The target is a bacterial HEPN domain-containing protein. The site, approached here by an antibody Fv, is a mostly helical surface with a loop along one edge.

Target sequence: MNKTASIEWLTIAYHDLKSAQILFEANHFTDSIGNDLQQAIEKILKSIFAFKNKKIPKTHNLYELYILTEGLQLQENEINILDTATEYLKEDRYPNPNYILPPKKEIKGVMEFAEELFNIVCNMLGINKKEVIDN

Starting antibody: VH: QVQLVQSGAEVKKPGASVKVSCKGSGYTFANGNIHWVRQAPGQRLEWIGEIFPYTDKTYYNQKFKGRVTLTVDISASTAYMELSSLRSEDTAVYYCARFYFLVITGDSLDVWGQGTLVTVSS VL: DVVMTQSPLSLPVTPGEPASISCRSSQSLLDFFGVLPLNWYLQKPGQSPQLLIYGASNRASGVPDRFSGSGSGTDFTLKISRVEAEDVGVYYCMQTLEKPHTFGQGTKVEIK

Predicted starting complex, target first:
């Protein structure tokens, strides 16, 4: 098991979570906050593969990452959040006039889930949050 | 609905042991850490310890070191606290609580069991 | 151990008036990322404690907005903007910076 590699992934996930929190408190545009949240959740899930020294899947689809994990078990409403957050990633930099910004209430719910998921994965892998935060 | 339901009240003699159960429902039991807290009559709340269901790792308040044992049975969604060598000052209500951790926003004991009265008398 | 000290220990209030409870820690409660590991709980008569505030200032789900928390370092405050009859009980602050986690003595809020 590679605890060091997992902590590296969780550290950059934490940076994205902190960015999302700061922007949310500043009432920033929810598409930008959503992008940070999708990245945070992706990195949290990828930390599980890094811990097990497994090939890290090359996908941004959070549900696909989740089903490839072992031992992580989420409730149906949490799985629905993965699908919602997957849509936050903006790989195309061109304007889309039909795009509707995520509601702030939705973003807050996803942010709380991402913070909880960080804790669930830390507990699952036997990683103390101080090891990540101090890194 | 997230719930923690504890076993019933116990009356014990000094020197005996007690084992209190705490059954969780409405969430994935392994995903939440369980903390134990007690409250003696007229006293403040006192933290006993915690257990991480995934790893069985425990941390104990030094005040109880050597007398308390925390365990979990994930398949039964149940945590247990055993306190040995009971004394009259161990008379208290014993609570289990789920530790809810939001890494940026903060942590808390967000769901509590109903409490289990343990009375130690001769 | 981190010692948590509440004041007042008894707080008689008139319904509709504001109330304020102080909690002081024996050491600063600021973690590495600026999280304030300070919670407030209410224990109503005959009930288990219930979470009101976490992170010093965040209301738990279902907690009315008349409750607010503030503070940093060693000094923290819980305010009730307009006390209601259902707010009676004992209020506790708790720190989660260090183990053992420790609680204040409690502040008994009652209608006068």
């Amino acid at each position: 098991m590679n605890k060091t590699a997992s902590i590296e992934w969780l550290t950059i996930a934490y940076h994205d979570l902190k960015s999302a929190q700061i922007l949310f408190e500043a009432n920033h545009f929810t598409d930008s906050i959503g992008n940070d949240l999708q990245q945070a959740i992706e990195k949290i899930l990828k930390s599980i593969f890094a811990f097990k020294n497994k090939k890290i899947p090359k996908t941004h689809n959070l549900y696909e990452l989740y089903i490839l994990t072992e031992g992580l078990q989420l409730q149906e409403n949490e799985i629905n959040i993965l699908d919602t957050a997957t849509e936050y990633l903006k790989e195309d930099r061109y304007p889309n006039p039909n795009y509707i910004l995520p509601p702030k209430k939705e973003i807050k719910g996803v942010m709380e889930f991402a913070e909880e998921l960080f804790n669930i994965v830390c507990n699952m892998l036997g990683i103390n949050k101080k090891e990540v935060i101090d890194n | 609905q997230v719930q923690l339901v504890q076993s019933g009240a116990e009356v014990k003699k000094p020197g005996a042991s007690v084992k209190v159960s705490c059954k969780g429902s409405g969430y994935t039991f392994a995903n939440g850490n369980i903390h134990w807290v007690r409250q003696a009559p007229g006293q403040r709340l006192e933290w006993i310890g915690e257990i991480f269901p995934y790893t069985d790792k425990t941390y104990y308040n030094q005040k109880f070191k050597g007398r308390v044992t925390l365990t979990v049975d994930i398949s039964a969604s149940t945590a247990y606290m055993e306190l040995s060598s009971l004394r009259s000052e161990d008379t208290a209500v014993y609570y289990c609580a789920r530790f809810y951790f939001l890494v940026i926003t903060g942590d808390s004991l967000d769901v509590w069991g109903q409490g289990t009265l343990v009375t130690v008398s001769s | 151990d981190v010692v948590m000290t509440q004041s007042p220990l008894s707080l008689p209030v008139t319904p509709g008036e504001p109330a304020s409870i102080s909690c002081r820690s024996s050491q600063s409660l600021l973690d590495f990322f600026g999280v304030l590991p300070l919670n407030w709980y209410l224990q109503k008569p005959g009930q288990s404690p219930q979470l009101l505030i976490y992170g010093a200032s965040n209301r738990a789900s279902g907690v009315p907005d008349r409750f607010s928390g503030s503070g940093s370092g060693t000094d923290f405050t819980l305010k009730i903007s307009r006390v209601e009859a259902e707010d009676v009980g004992v209020y506790y602050c708790m720190q989660t910076l260090e183990k053992p986690h420790t609680f204040g003595q409690g502040t008994k809020v009652e209608i006068k």

All structures and binding effects here are inferred by computation, not observed in experiments. Antibody residues carry H: or L: for the heavy or light chain and are numbered sequentially along each, while target residues have no prefix. Each variant is built on the best design so far, the parent, and compared with it.

H:N31S shortens a CDR-H1 asparagine that hydrogen bonds to the backbone of Gln73 and rests against Ile120. As a result, much of the predicted affinity is lost. The variant has no reliable pose, but serine is plausibly too short to bridge the target's loop and helix.

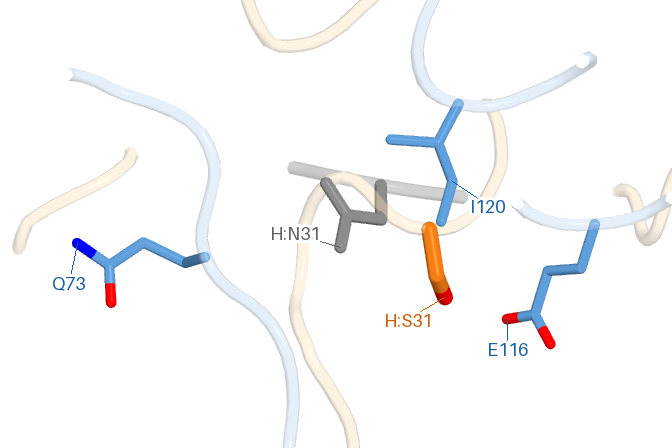
H:N31S near Gln73, Glu116 and Ile120, with the old side chain gray, the new one orange and target residues blue. Dashes in these pictures mark polar contacts in a single prediction; the text follows the consensus of the predictions, so the two can differ.

H:Y27L replaces a CDR-H1 tyrosine that only grazes Gln75. It is likely a large setback, and the complex cannot be modelled with confidence. So faint a contact does not explain the loss; the ring may instead support the shape of its own loop.

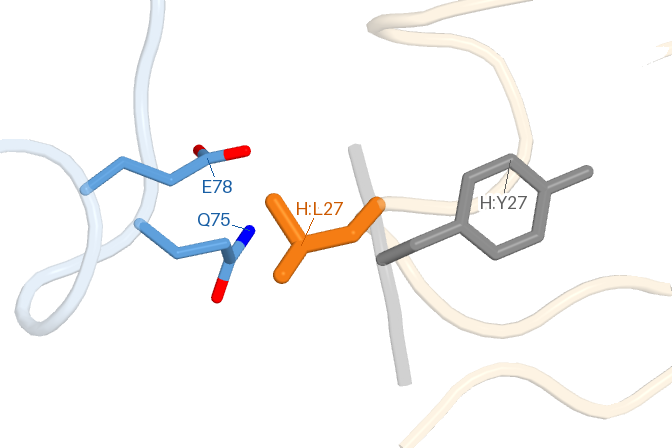
H:Y27L overlaid on the parent's pose, beside Gln75 and Glu78.

H:Y54M + H:V103Y changes two loops. The CDR-H2 tyrosine hydrogen bonds to the Gly71 backbone and lies against Asn123 and Met124, while the CDR-H3 valine touches Tyr14, Glu115 and Phe118. The computed outcome, relative to the parent, is a large loss, with no dependable pose. Removing one ring or crowding in the other could be responsible.

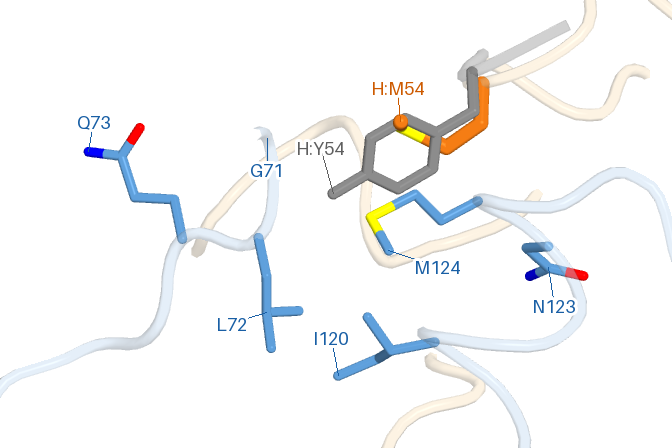
H:Y54M overlaid on the parent's pose, near Gly71, Asn123 and Met124.

H:V103Q alone puts a longer, polar side chain where valine meets Tyr14, Glu115 and Phe118. Affinity is predicted to fall. The new geometry is uncertain, though an amide probably suits these aromatic neighbours less well than a compact hydrocarbon does.

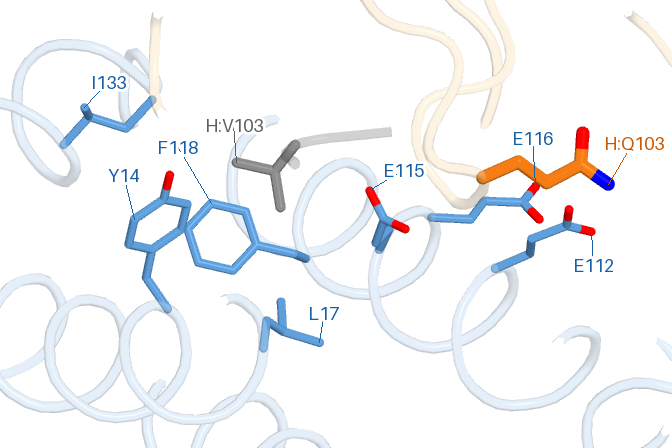
H:V103Q placed on the parent's pose, among Tyr14, Glu115 and Phe118.

H:N33F swaps a CDR-H1 asparagine, hydrogen bonded to Asn123, for phenylalanine. This is likely a major setback, and no clear binding mode emerges. Phenylalanine cannot make that bond, and its ring may be too bulky for the space.

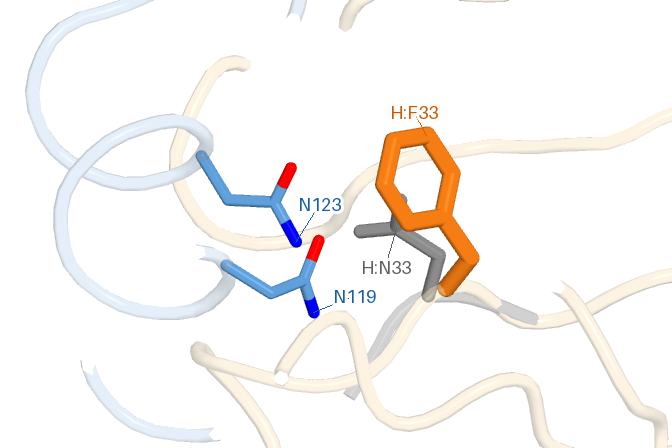
H:N33F overlaid on the parent's pose, with Asn119 and Asn123.

H:I104P alters a CDR-H3 residue that nestles among Tyr14, Leu17, Lys18, Gln21 and Glu115 and bonds to Glu115 through its backbone. Against the parent, the modelled outcome is a loss, with the pose unresolved. Proline has no backbone NH to donate and restricts the loop's shape, either of which could matter.

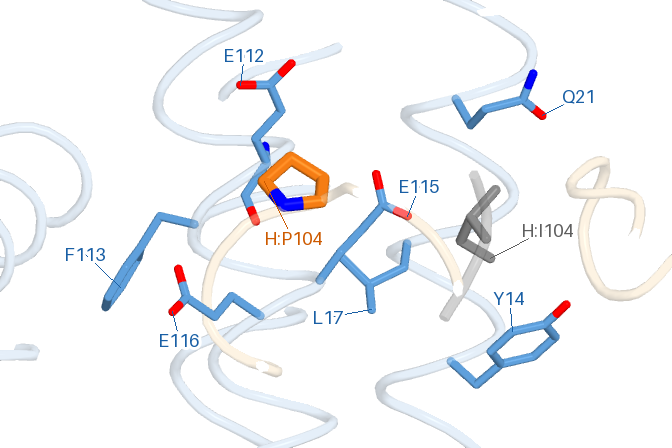
H:I104P placed on the parent's pose, near Tyr14, Leu17, Gln21 and Glu115.

L:F33D puts aspartate in place of a CDR-L1 phenylalanine that leans on Tyr14 and Ile133. Predicted affinity drops as a result. There is no trustworthy structure to inspect, but holding a negative charge beside nonpolar Ile133, with Asp134 nearby, may be costly.

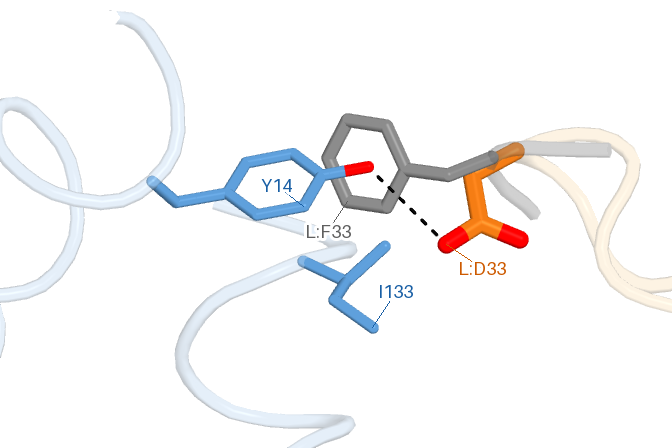
L:F33D beside Tyr14 and Ile133.

H:N31K tries a long, charged side chain where asparagine meets the Gln73 backbone and Ile120. It is likely a severe setback, and the antibody's placement is uncertain. Since serine also fares badly, the position seems to need the reach and hydrogen bonding of asparagine's amide.

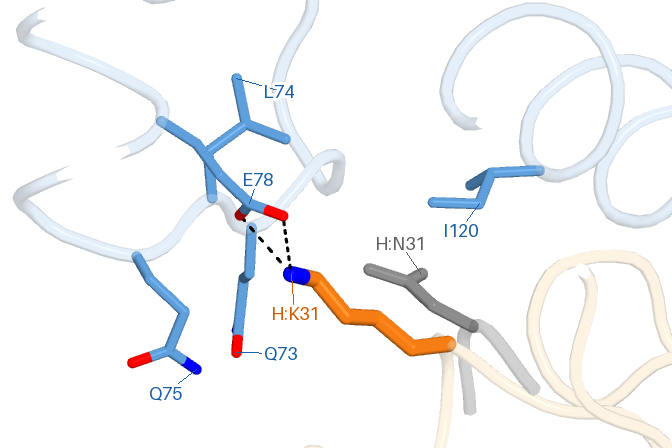
H:N31K with Gln73, Gln75 and Ile120.

H:T28L + H:L102K replaces a CDR-H1 threonine that hydrogen bonds to Gln75 and the Gln73 backbone, and a CDR-H3 leucine lying across Glu112, Glu115 and Glu116. The predicted outcome is a large loss against the parent, without a settled pose. Lysine looks a natural partner for glutamates, but losing the threonine hydroxyl or the leucine's packing may outweigh any attraction. The two effects cannot be separated here.

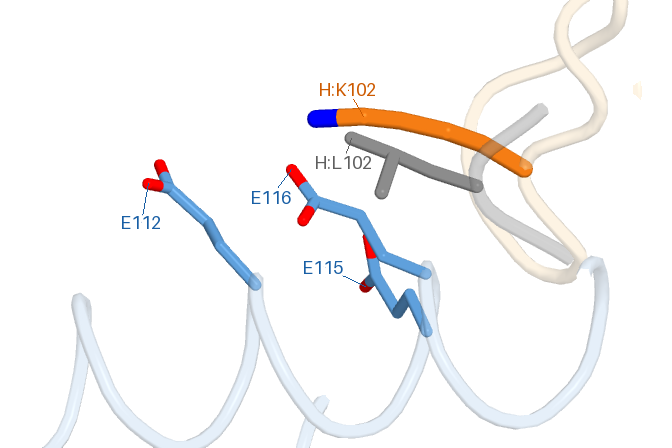
H:L102K among Glu112, Glu115 and Glu116.

H:Y100K introduces lysine at a CDR-H3 position where tyrosine rests on Glu116. As a result, predicted affinity is gained. Lysine keeps the Glu116 contact, and the framework residue L:Tyr54 picks up a hydrogen bond to Glu112. A positive charge probably complements this acidic patch, although no salt bridge appears in this model. This variant becomes the parent.

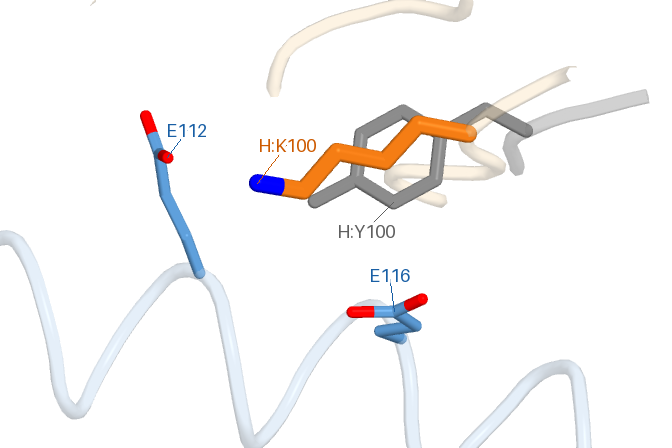
H:Y100K beside Glu112 and Glu116.

L:F33N revisits the CDR-L1 phenylalanine, which in this parent touches Lys130 and Ile133. It is likely an improvement. Asparagine retains only the Ile133 contact, but H:Val103 now reaches Ile133 too, and H:Asn33 regains a bond to Asn123 that had lapsed in the parent. A smaller residue may let neighbouring loops settle, and asparagine lacks the charge of the aspartate tried on the earlier parent. The substitution is carried forward.

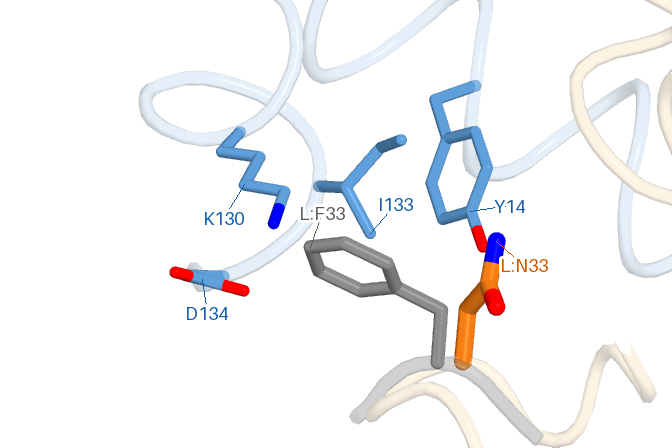
L:F33N with Tyr14, Lys130, Ile133 and Asp134.

H:L102R + H:V103Y enlarges adjacent residues: the leucine spanning Glu112, Glu115 and Glu116, and the valine contacting Tyr14, Glu115, Phe118 and Ile133. Compared with the parent, the computed outcome is a heavy loss, and no convincing complex forms. Both variants containing H:V103Y fare very poorly, which suggests crowding, but neither tests it alone.

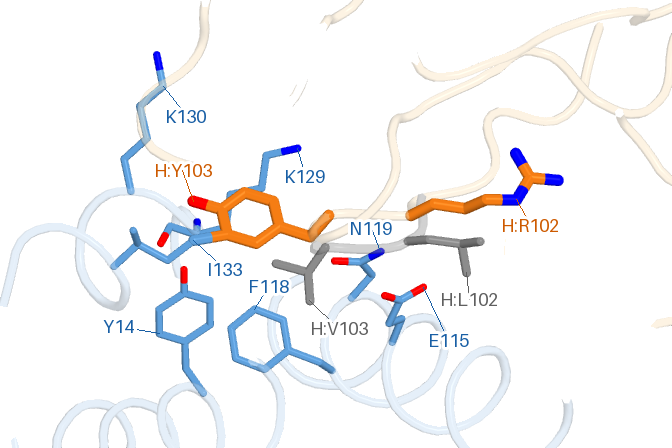
H:L102R + H:V103Y near Tyr14, Glu115, Phe118 and Ile133.

H:Y54F + H:V103I removes the hydroxyl from the tyrosine on Asn123 and Met124, and adds a carbon to the valine beside Tyr14, Glu115, Phe118 and Ile133. Affinity is expected to fall as a result. H:Phe54 keeps only Met124, while H:Ile103 trades Glu115 for Lys129. H:Lys100 gains a salt bridge to Glu112, but H:Asn33 loses its bond to Asn123 and H:Leu102 leaves Glu116. Even conservative changes can apparently disturb the surrounding fit, though either could be the cause.

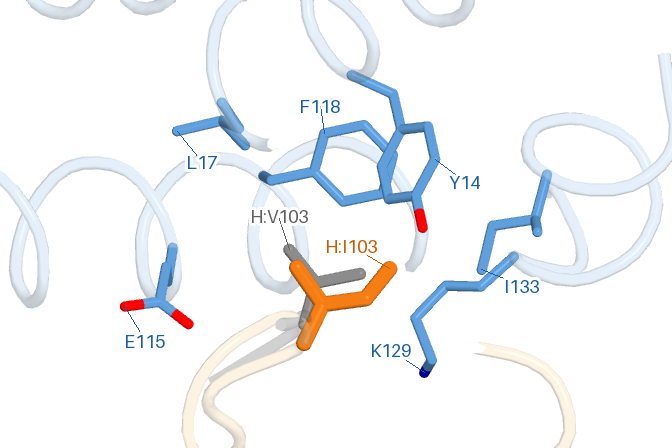
H:V103I among Tyr14, Phe118, Lys129 and Ile133.

H:Y54E + L:Y54K puts a charge in each chain, replacing the heavy-chain tyrosine on Asn123 and Met124 and the light-chain tyrosine bonded to Glu112. The pair is likely a setback. H:Glu54 merely brushes Met124, and L:Lys54 makes no consistent target contact. H:Thr28 also lets go of Gln73, although H:Lys100 forms a salt bridge with Glu116 and H:Val103 reaches Lys129. Those additions seem too little to replace what the tyrosines supplied.

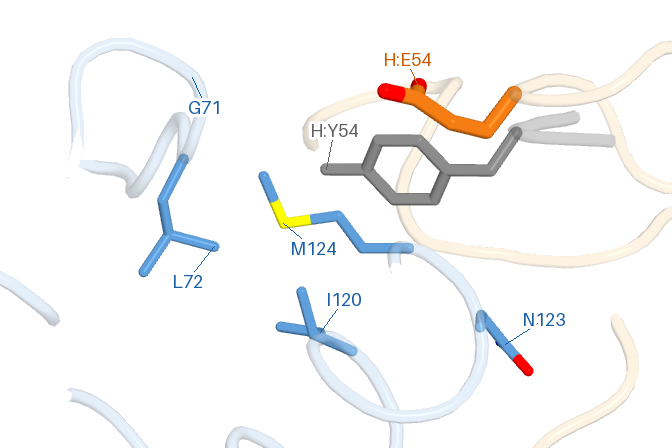
H:Y54E near Gly71, Asn123 and Met124.

H:F101Q + H:I104L changes a CDR-H3 phenylalanine lying against Asn119 and Lys129, along with the isoleucine set among Tyr14, Leu17, Lys18, Gln21 and Glu115. The predicted outcome, relative to the parent, is a large gain. H:Gln101 stays against Asn119, bonds to it through its own backbone, and hydrogen bonds to Asn123. H:Leu104 keeps the isoleucine's contacts and adds a backbone hydrogen bond to Gln21. Meanwhile, H:Asn33 releases Asn123 and H:Val103 leaves Ile133. Glutamine may match the asparagines better, and leucine's different branching may ease the loop into place, but neither can be credited alone. Both enter the parent.

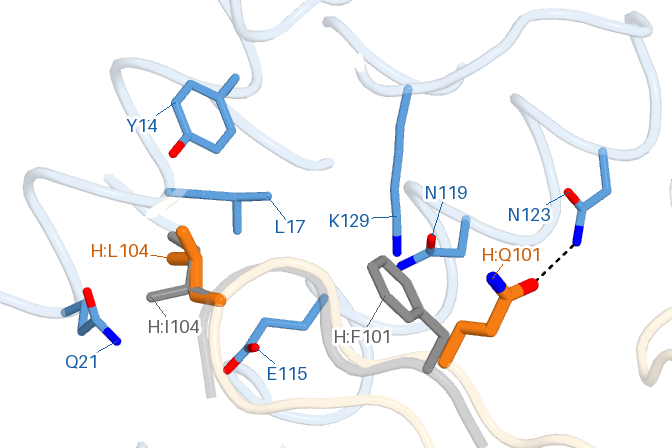
H:F101Q + H:I104L with Tyr14, Gln21, Glu115, Asn119 and Asn123.

H:Y27R places arginine where tyrosine skims Gln75. As a result, modelled affinity falls sharply. Arginine does press against Gln75, but the pose shifts. The backbones of H:Phe29 and H:Ala30 bond to Asn123 and that of H:Asn31 to Asn119, while H:Thr28 loses its hold on Gln73 and Gln75. Together with the leucine result, this suggests that the tyrosine keeps CDR-H1 aligned with the target's loop.

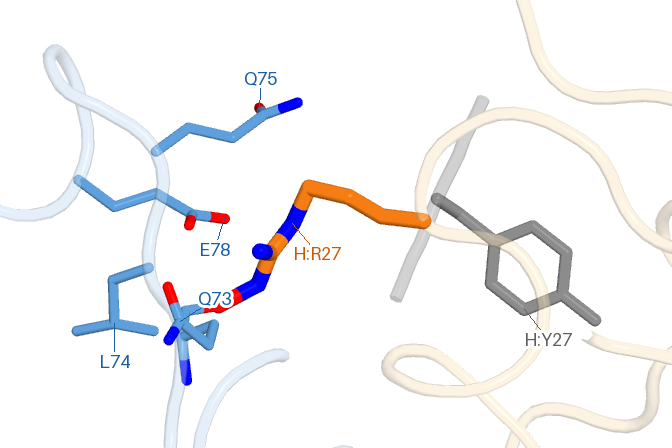
H:Y27R near Gln73, Gln75 and Glu78, with the parent overlaid on the variant's pose.

H:K100R exchanges one positive residue for another where lysine now forms a salt bridge with Glu112 and lies against Glu116. It is likely a wash. Arginine keeps the Glu116 contact and moves the salt bridge there, so either cation appears to satisfy the patch. The parent keeps its lysine.

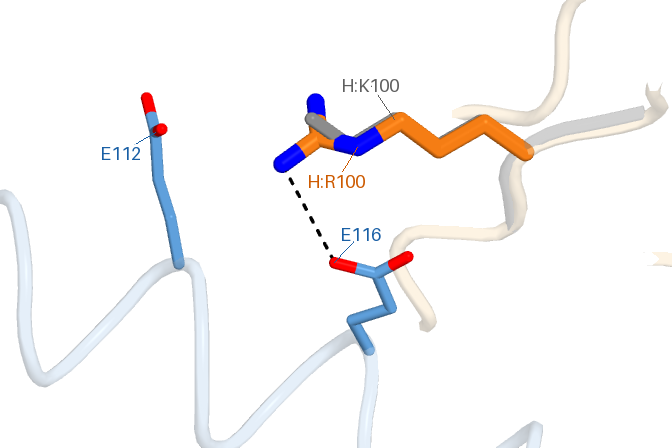
H:K100R beside Glu112 and Glu116.

The best design of the series carries H:Y100K + H:F101Q + H:I104L + L:F33N. It has a confidently modelled interface and is predicted to bind far better than the starting antibody.

Its sequence: VH: QVQLVQSGAEVKKPGASVKVSCKGSGYTFANGNIHWVRQAPGQRLEWIGEIFPYTDKTYYNQKFKGRVTLTVDISASTAYMELSSLRSEDTAVYYCARFKQLVLTGDSLDVWGQGTLVTVSS VL: DVVMTQSPLSLPVTPGEPASISCRSSQSLLDFNGVLPLNWYLQKPGQSPQLLIYGASNRASGVPDRFSGSGSGTDFTLKISRVEAEDVGVYYCMQTLEKPHTFGQGTKVEIK

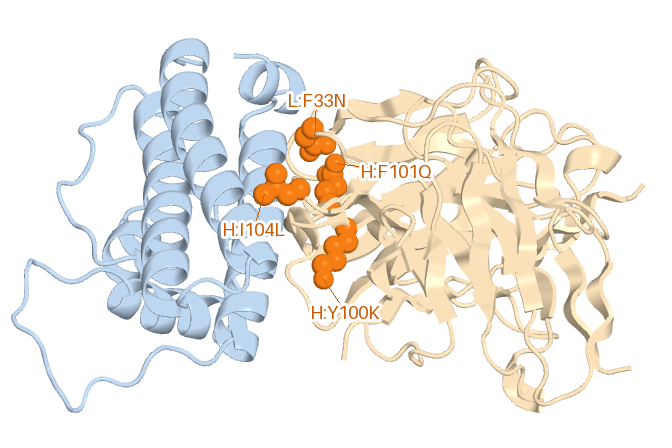
The final complex, with the target pale blue, the antibody pale orange and side chains that differ from the start as orange spheres.

For this target, the predictions favor a CDR-H3 that follows the changing chemistry of the helices. That means lysine or arginine at H:100 beside Glu112 and Glu116, leucine at H:102, and compact valine at H:103 against Tyr14 and Phe118. H:Gln101, facing Asn119 and Asn123, is favored together with H:Leu104 near Leu17 and Gln21. In the final model, H:Leu104 and H:Thr105 also hydrogen bond to Glu115, and H:Asp107 pairs with Lys129.

Around that core, the predictions favor keeping polar H:Thr28 and H:Asn31 on the Gln73 loop, tyrosines at H:27 and H:54, and asparagine at H:33, with a small neutral amide at L:33 beside Ile133. They argue against proline at H:104, glutamine at H:103, a bulky ring at H:33 and an acid at L:33. Positive charge at H:102, tyrosine or isoleucine at H:103 and replacements for H:Tyr54 also look unfavorable, though that evidence comes only from paired substitutions.